User: The target is a partial protein from Malacalcyonacea: MENGKIRDNQITASTQHNYGHRAPNGRLNFRAGSGRTGAWSSLRNDRNQWLQVDFQRSTIITGISTQGRTDCCNQFIQSYTISFSDDGKNFRSYKPGGMLKVFRGNSDRSSIVNRVVTPSIKARFIRIHPRVFHHHISMRAEFYGCSY

The starting nanobody, numbered sequentially along its chain, is: QVQLVESGGGSVQAGGSLRLSCVASGDIDSNFAFGWFRQAPGKEREGVAALIALFGPTYYADSVKGRFTVSLDNAKNTVYLQMNSLKPEDTALYYCAAERRGYIISFSPSDYDYWGQGTQVTVSA

In silico complex, binder last:
């Protein structure tokens, strides 16, 4: 995401607070400017929100990084879950060992928190589903892996 | 600017081992990905192994899984390819490659920004 090889049209969300908070702001280390805030922000603060990446081909994901909102407001997600899909329509929750994995997220708006995804996920589409948040659902993210 | 210099190539009998080294220099940080590629005469360059510096996750082509190991020594900015149980089919020119901010990497040569000159590996039957 940060390097721009995943294009803005590959990054979507369930909702956005407004155009200035749109999903492509959710790139790791994204900086506010030109009418854009320092993260993706949802419209609503509920458990139905997600940030999605379409890798455009089957990708093995082994790691995730998260950040909060950089420009203001002390907003960040404190925990999240993952779902994934091959067709962009039918999503499955990431349940290693049969239980929904709740990843610990951020505790401030600026630090990068890295999490290992073990076992790995093989999919074309990935969604981050915020659970616990501080002030508002706002985030930046990065994915690590390999496309074969 | 980044420079990559491979070494450790040579001739070995089938079943033998070699360790390739790639020294990276210049504007290097922890956000790089590194790949090993190979090219046999008359064939296209193919990916062999790769790693992402940040975590150190490693990836392998199916043809080398279980035989080859890629690793990084951050203190020396050196990427290694340990090649065990070598086969005549592994005979090729081996290249080191690097991608700045390589977070989702591939075995496509076009995704890598920097390349070494290559080191020859020859495996006799």
């Amino acid at each position: 995401m940060e390097n721009g090889k995943i294009r803005d049209n590959q990054i979507t969300a369930s909702t956005q607070h407004n155009y200035g908070h749109r999903a492509p702001n959710g790139r790791l280390n994204f900086r506010a400017g030109s009418g854009r805030t320092g993260a993706w922000s949802s419209l609503r603060n509920d458990r139905n929100q997600w940030l999605q990446v379409d890798f455009q081909r089957s990708t093995i994901i082994t790691g995730i990084s998260t950040q909060g909102r950089t420009d203001c407001c002390n907003q960040f997600i404190q925990s999240y879950t993952i779902s994934f899909s091959d067709d962009g329509k039918n999503f499955r929750s990431y349940k290693p060992g049969g239980m929904l994995k709740v990843f610990r997220g951020n505790s401030d708006r600026s630090s990068i928190v890295n999490r290992v995804v073990t076992p790995s996920i093989k999919a074309r589409f990935i969604r981050i589903h915020p659970r616990v948040f501080h002030h508002h659902i706002s985030m930046r993210a990065e994915f690590y892996g390999c496309s074969y | 600017q980044v420079q990559l210099v491979e070494s450790g190539g040579g001739s070995v009998q089938a079943g033998g081992s070699l360790r390739l080294s790639c020294v990276a220099s210049g504007d290097i940080d922890s956000n790089f990905a590194f790949g090993w590629f190979r090219q046999a005469p008359g064939k296209e360059r193919e990916g062999v192994a790769a790693l992402i510096a940040l975590f150190g996750p490693t990836y392998y082509a199916d043809s080398v899984k279980g035989r080859f190991t890629v690793s990084l020594d951050n203190a020396k900015n050196t990427v290694y390819l340990q090649m065990n149980s070598l086969k005549p089919e592994d005979t090729a020119l081996y290249y080191c490659a690097a991608e700045r901010r390589g977070y989702i990497i591939s075995f496509s040569p076009s995704d890598y920004d920097y390349w070494g000159q290559g080191t020859q590996v020859t495996v006799s039957a």

Model: Every structure and effect on binding described here is computed, not measured.

User: What do Y103I and I104K do to the starting nanobody?

Model: The variant ranks far worse, so the starting design remains the current lead. In the binder's CDR3, Y103 hydrogen-bonds to target E2, while I104 nestles against target F55, T59, F143, Y144 and G145. The variant cannot be placed reliably. A lysine charge in that largely nonpolar site is a plausible cause, though losing the tyrosine may also matter.

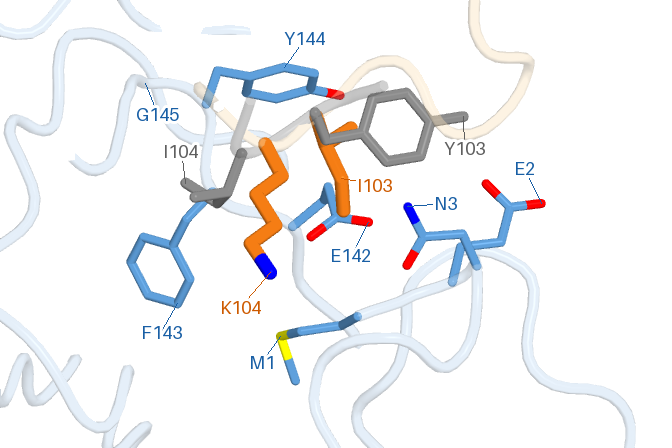
Y103I and I104K, laid onto the starting pose near target E2 and E142 to G145, with old side chains gray, new ones orange and target residues blue. Only one of the repeated predictions is pictured each time, with dashes for its possible hydrogen bonds; the text goes by what most predictions agree on, which may be fewer bonds.

User: What about I52T, I105L and F107Y?

Model: This combination is predicted to bind worse. In CDR2, I52 rests against target Y144 and G145, which the smaller threonine no longer holds. Binder L105 keeps the backbone hydrogen bonds to target G145 and S147 but loses its packing against C146, which binder Y107 now touches. Binder Y59 also loses its hydrogen bond to target T62. The losses seem to outweigh the new contacts.

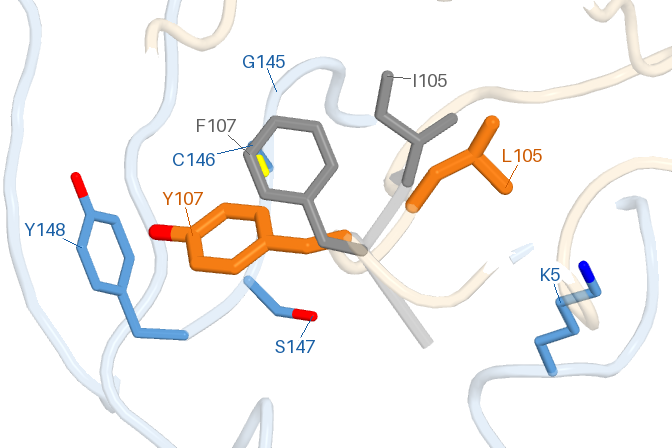
I105L and F107Y beside target K5 and G145 to Y148.

User: How do N31R and P57Q fare?

Model: They rank better, and this variant becomes the current lead. In CDR1, N31 has no lasting contact, whereas arginine forms a salt bridge with target E2 and a hydrogen bond to target Y144. In CDR2, glutamine settles against target T62, which proline only grazes. Both longer side chains appear to extend the interface, so neither takes sole credit.

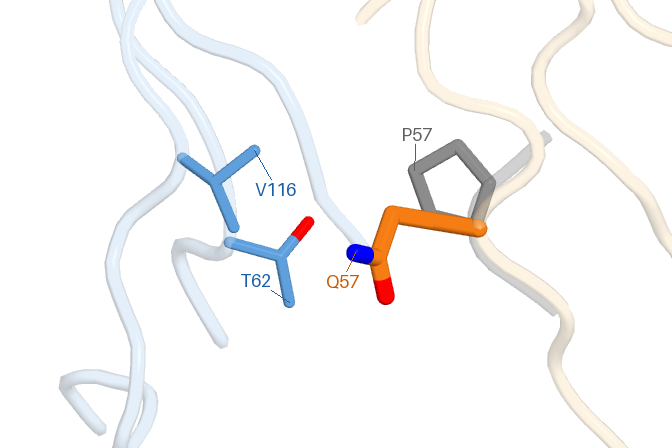
P57Q with target T62 and V116.

User: What happens with F55S, E99D and S106N?

Model: They are predicted to be severely damaging. In the current lead, binder F55 covers target G63, N114, V116 and Y144, binder E99 forms a salt bridge with target K5, and binder S106 brushes target S147. No dependable pose emerges for the variant. Removing the aromatic ring and shortening the acid's reach could both contribute.

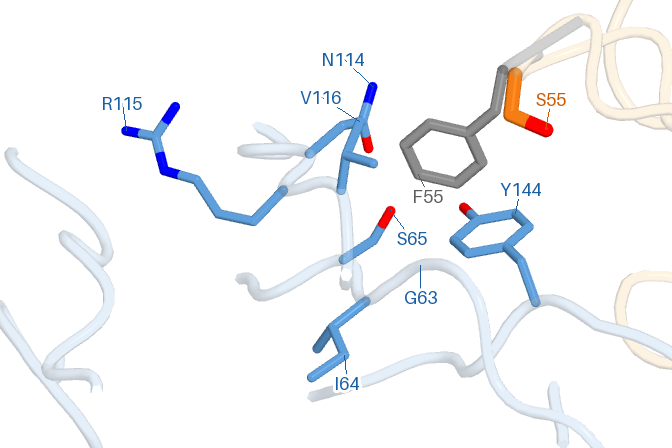
F55S among target G63 to S65, N114 to V116 and Y144.

User: And I52L with D111N?

Model: That pair ranks worse. Binder L52 still meets target Y144 but loses G145, and binder F55 slips away from target G63. At binder position 111, the backbone hydrogen bond to target K5 survives. Leucine and isoleucine differ only in branching, so shape may matter at 52, although the lost charge at 111 is not tested separately.

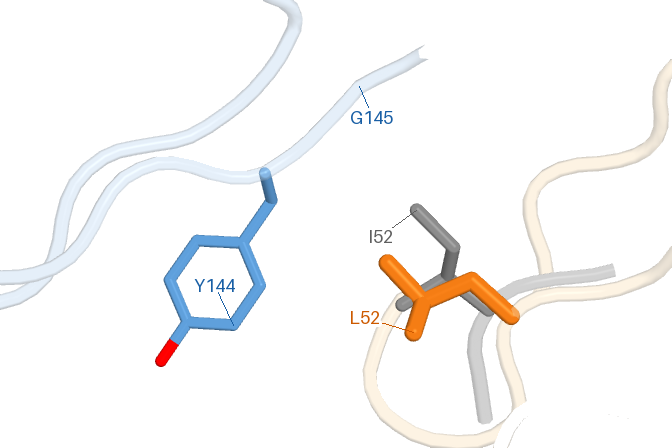
I52L next to target Y144 and G145.

User: What is the effect of Y59D and R101Q?

Model: The result is a far poorer predicted binder. Binder Y59 hydrogen-bonds to target T62 and lies against G145 and C146, while binder R101 pairs with the charge of target E2. The variant's placement is too uncertain to describe. Aspartate probably cannot replace the ring's packing, and glutamine cannot form a salt bridge.

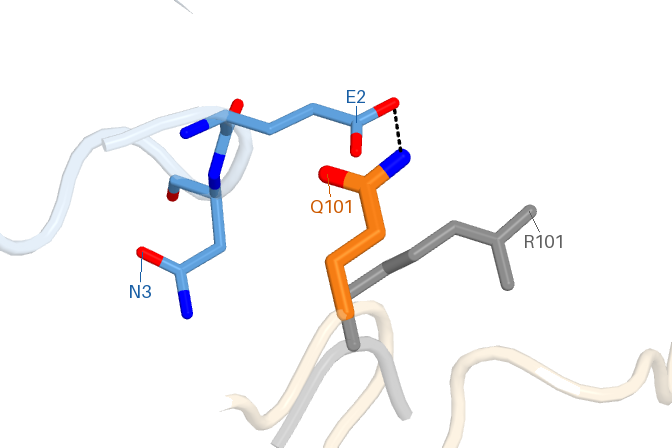
R101Q near target E2 and N3.

User: How about R101Y, Y103S and I105V?

Model: Together they are predicted to be advantageous, and all are carried forward. Binder Y101 trades the salt bridge for packing against target E2 and N3, so a positive charge there is dispensable in this setting. Binder S103 gives up tyrosine's hydrogen bond to target E2 but bonds to the backbone of F143. Binder V105 preserves the backbone pairing with target G145 and S147 and the contact with C146, and binder E99 gains a hydrogen bond to target N3. CDR3 may now fit more closely along the target's strand.

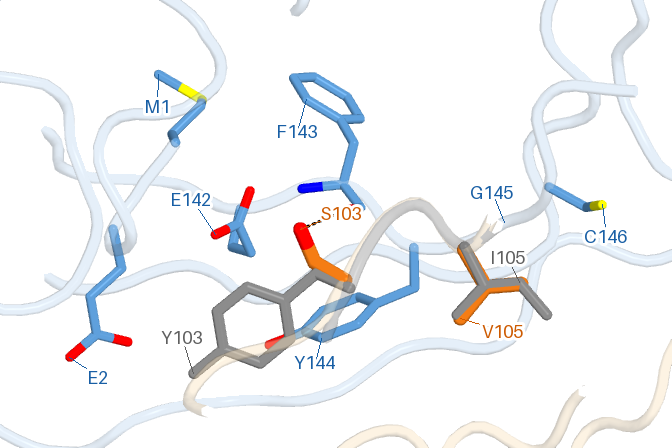
Y103S and I105V with target M1, E2 and E142 to C146.

User: What comes of L54Y, S103Q and V105S?

Model: This variant ranks far below the current lead. Binder Y54 touches target Y144 as leucine does, and binder S105 retains valine's contacts. Binder Q103 hydrogen-bonds to target N3 and E142 instead of the F143 backbone. Packing is lost between binder Y101 and target E2, and between binder I104 and target S147. New polar links, including those to target R57, apparently cannot make up for the altered fit.

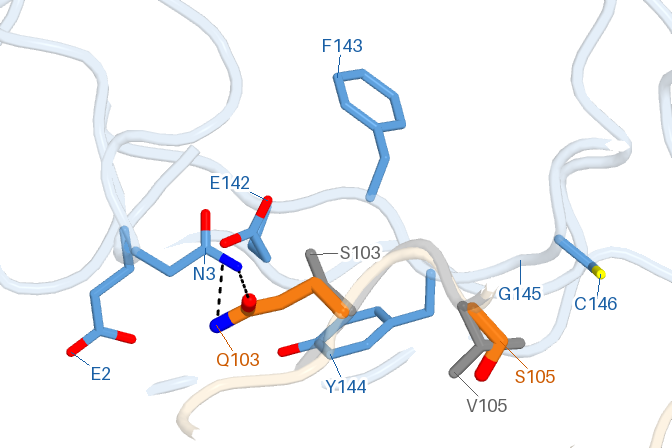
S103Q and V105S beside target E2, N3 and E142 to C146.

User: Where do I52M, Y59W and R100T land?

Model: They are predicted to bind much worse. Binder M52 loses target G145, and binder W59 keeps target G145 and C146 but abandons T62, including the hydrogen bond. Binder position 100 only skims target N3 either way, while binder I104 loses target F143. This suggests that staying hydrophobic at 52 and aromatic at 59 is not enough.

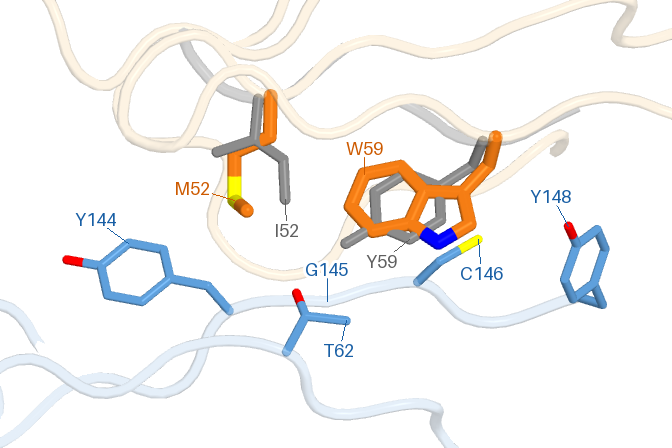
Y59W and I52M with target T62, Y144 to C146 and Y148.

User: What do G56L, S106T and S108R do?

Model: They give a better predicted binder, which becomes the current lead. The contacts do not readily explain it. Binder position 56 stays clear of the target, T106 brushes target S147 as serine does, and binder R108 comes near target R57, a normally repulsive arrangement. The framework's Y60 gains a backbone hydrogen bond to target Y148, perhaps through an indirect shift.

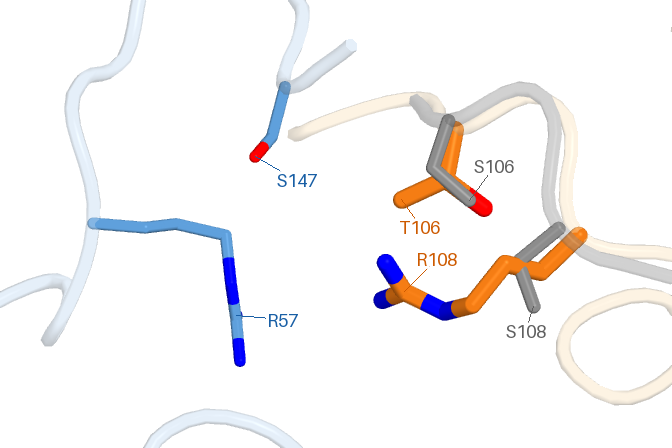
S106T and S108R near target R57 and S147.

User: And I52L, E99I and G102A?

Model: These are predicted to be damaging. Binder L52 again loses target G145. Binder I99 touches target K5 but cannot reproduce glutamate's salt bridge to it or the hydrogen bond to target N3. Binder position 102 stays marginal, yet neighbouring S103 loses its bond to the target F143 backbone, and binder D111 loses its bond to target K5. A weaker polar network may contribute.

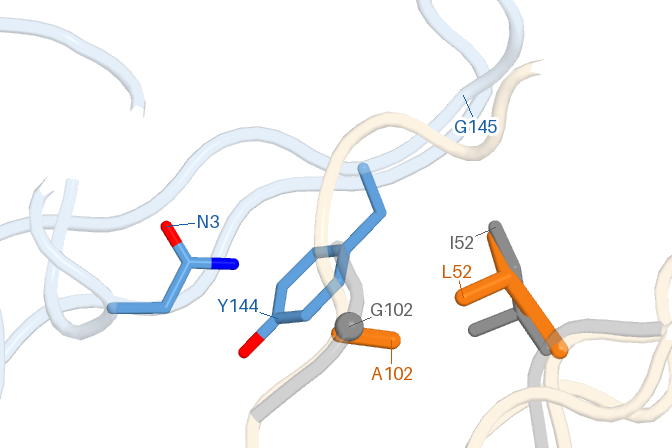
I52L and G102A with target N3, Y144 and G145.

User: How does the variant with Y59K, Y101F and V105I compare?

Model: It ranks worse. Binder K59 loses tyrosine's hold on target T62 and only grazes C146 to Y148. Nearby, binder I52 leaves target Y144 and G145, and binder Q57 loses its hydrogen bond to the target T62 backbone. Binder F101 and I105 retain their predecessors' contacts, making disruption of CDR2 the likelier cause.

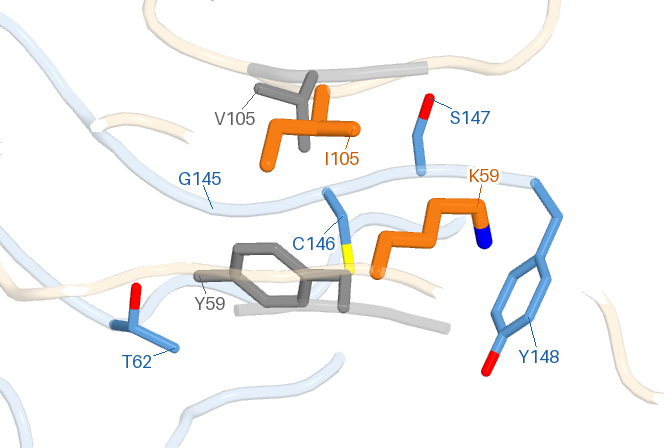
V105I and Y59K beside target T62 and G145 to Y148.

User: What about R31K with I104Q?

Model: The pair is predicted to bind far worse. Binder K31 keeps the salt bridge to target E2. Binder Q104 gains a hydrogen bond to the target F143 backbone, but its packing shrinks to target F55 and G145, leaving T59, F143, Y144, C146 and S147. A polar amide seems a poor substitute for isoleucine's broad hydrophobic fit.

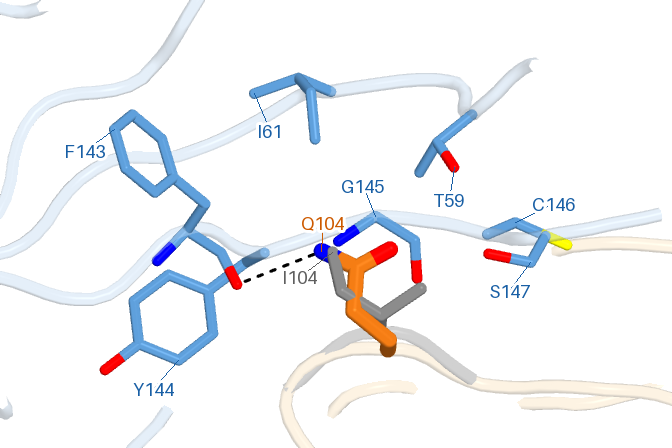
I104Q among target T59, I61 and F143 to S147.

User: What follows from F55Y, Y59V and Y101Q?

Model: The variant ranks much worse. Binder Y55 adds a hydrogen bond to the target I64 backbone but loses R115 and V116. The short binder V59 no longer reaches target T62 or G145, and binder Q57 and Y60 lose hydrogen bonds too. Since binder Q101 keeps the contacts with target E2 and N3, suspicion falls on the CDR2 mutations.

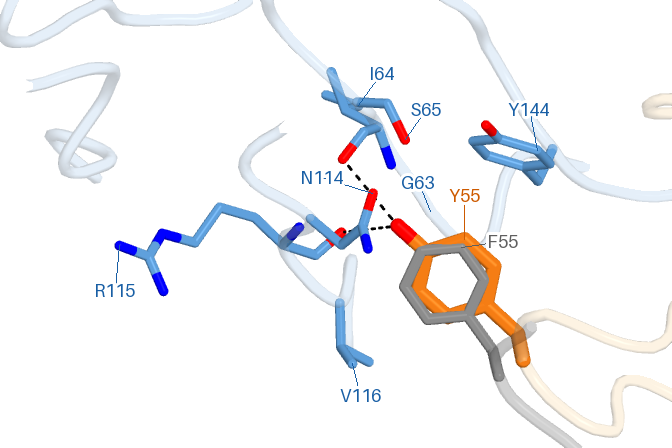
F55Y with target G63 to S65, N114 to V116 and Y144.

User: How do F55V, I104A and F107Y turn out?

Model: They are predicted to be highly damaging. Binder F55 and I104 each cover a broad patch in the current lead, while binder F107 leans on target Y148. The variant has no trustworthy pose, but shrinking both broadly packed side chains plausibly leaves gaps. The effect of the added hydroxyl at 107 cannot be separated out.

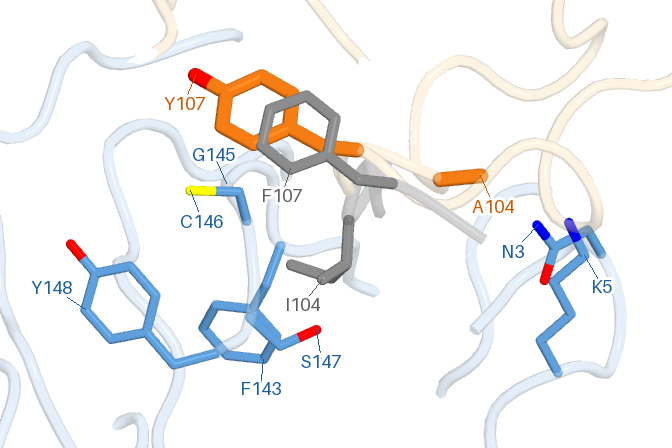
I104A and F107Y near target N3, K5, F143 and G145 to Y148.

User: And L54Y with Y101P?

Model: This is a much poorer predicted binder, so the current lead stands. Binder Y54 keeps leucine's contacts with target N114 and Y144 and adds a hydrogen bond to N114, while binder P101 still meets target E2 and N3. However, binder S103 loses its bond to the target F143 backbone. Proline might distort CDR3, or tyrosine might crowd its site, but the contacts hardly explain so large a drop.

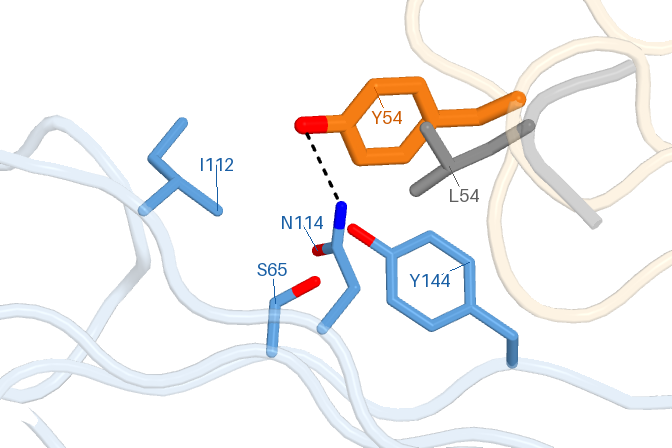
L54Y beside target S65, I112, N114 and Y144.

User: Which design is best overall?

Model: It carries N31R, G56L, P57Q, R101Y, Y103S, I105V, S106T and S108R, ranks far better than the start, and has a confidently predicted interface. Its sequence is: QVQLVESGGGSVQAGGSLRLSCVASGDIDSRFAFGWFRQAPGKEREGVAALIALFLQTYYADSVKGRFTVSLDNAKNTVYLQMNSLKPEDTALYYCAAERYGSIVTFRPSDYDYWGQGTQVTVSA

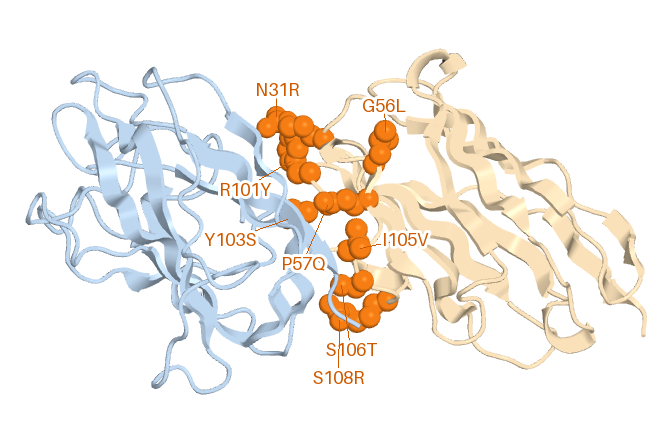
The final complex, with the target pale blue, the binder pale orange and side chains that differ from the start as orange spheres.

User: What does this target want from a binder?

Model: The predictions favor a CDR3 whose backbone pairs with target G145 and S147. Along it, they favor a small hydroxyl side chain at 103 bonding to the target F143 backbone, hydrophobic isoleucine at 104 and compact valine at 105, flanked by aromatic Y101 and F107.

In CDR2, they favor I52, L54 and F55 as nonpolar cover around target Y144, with binder Q57 and Y59 hydrogen-bonding to target T62. Near the target's N-terminus, they favor complementary charges: binder R31 for target E2 and binder E99 for target K5.

Because the mutations come in groups, these individual preferences are inferences. The predictions argue against polar or smaller residues at binder 55 and 104, replacing I52, Y59 or E99, and tyrosine at 54, and against accepting a new hydrogen bond at the cost of broad hydrophobic packing.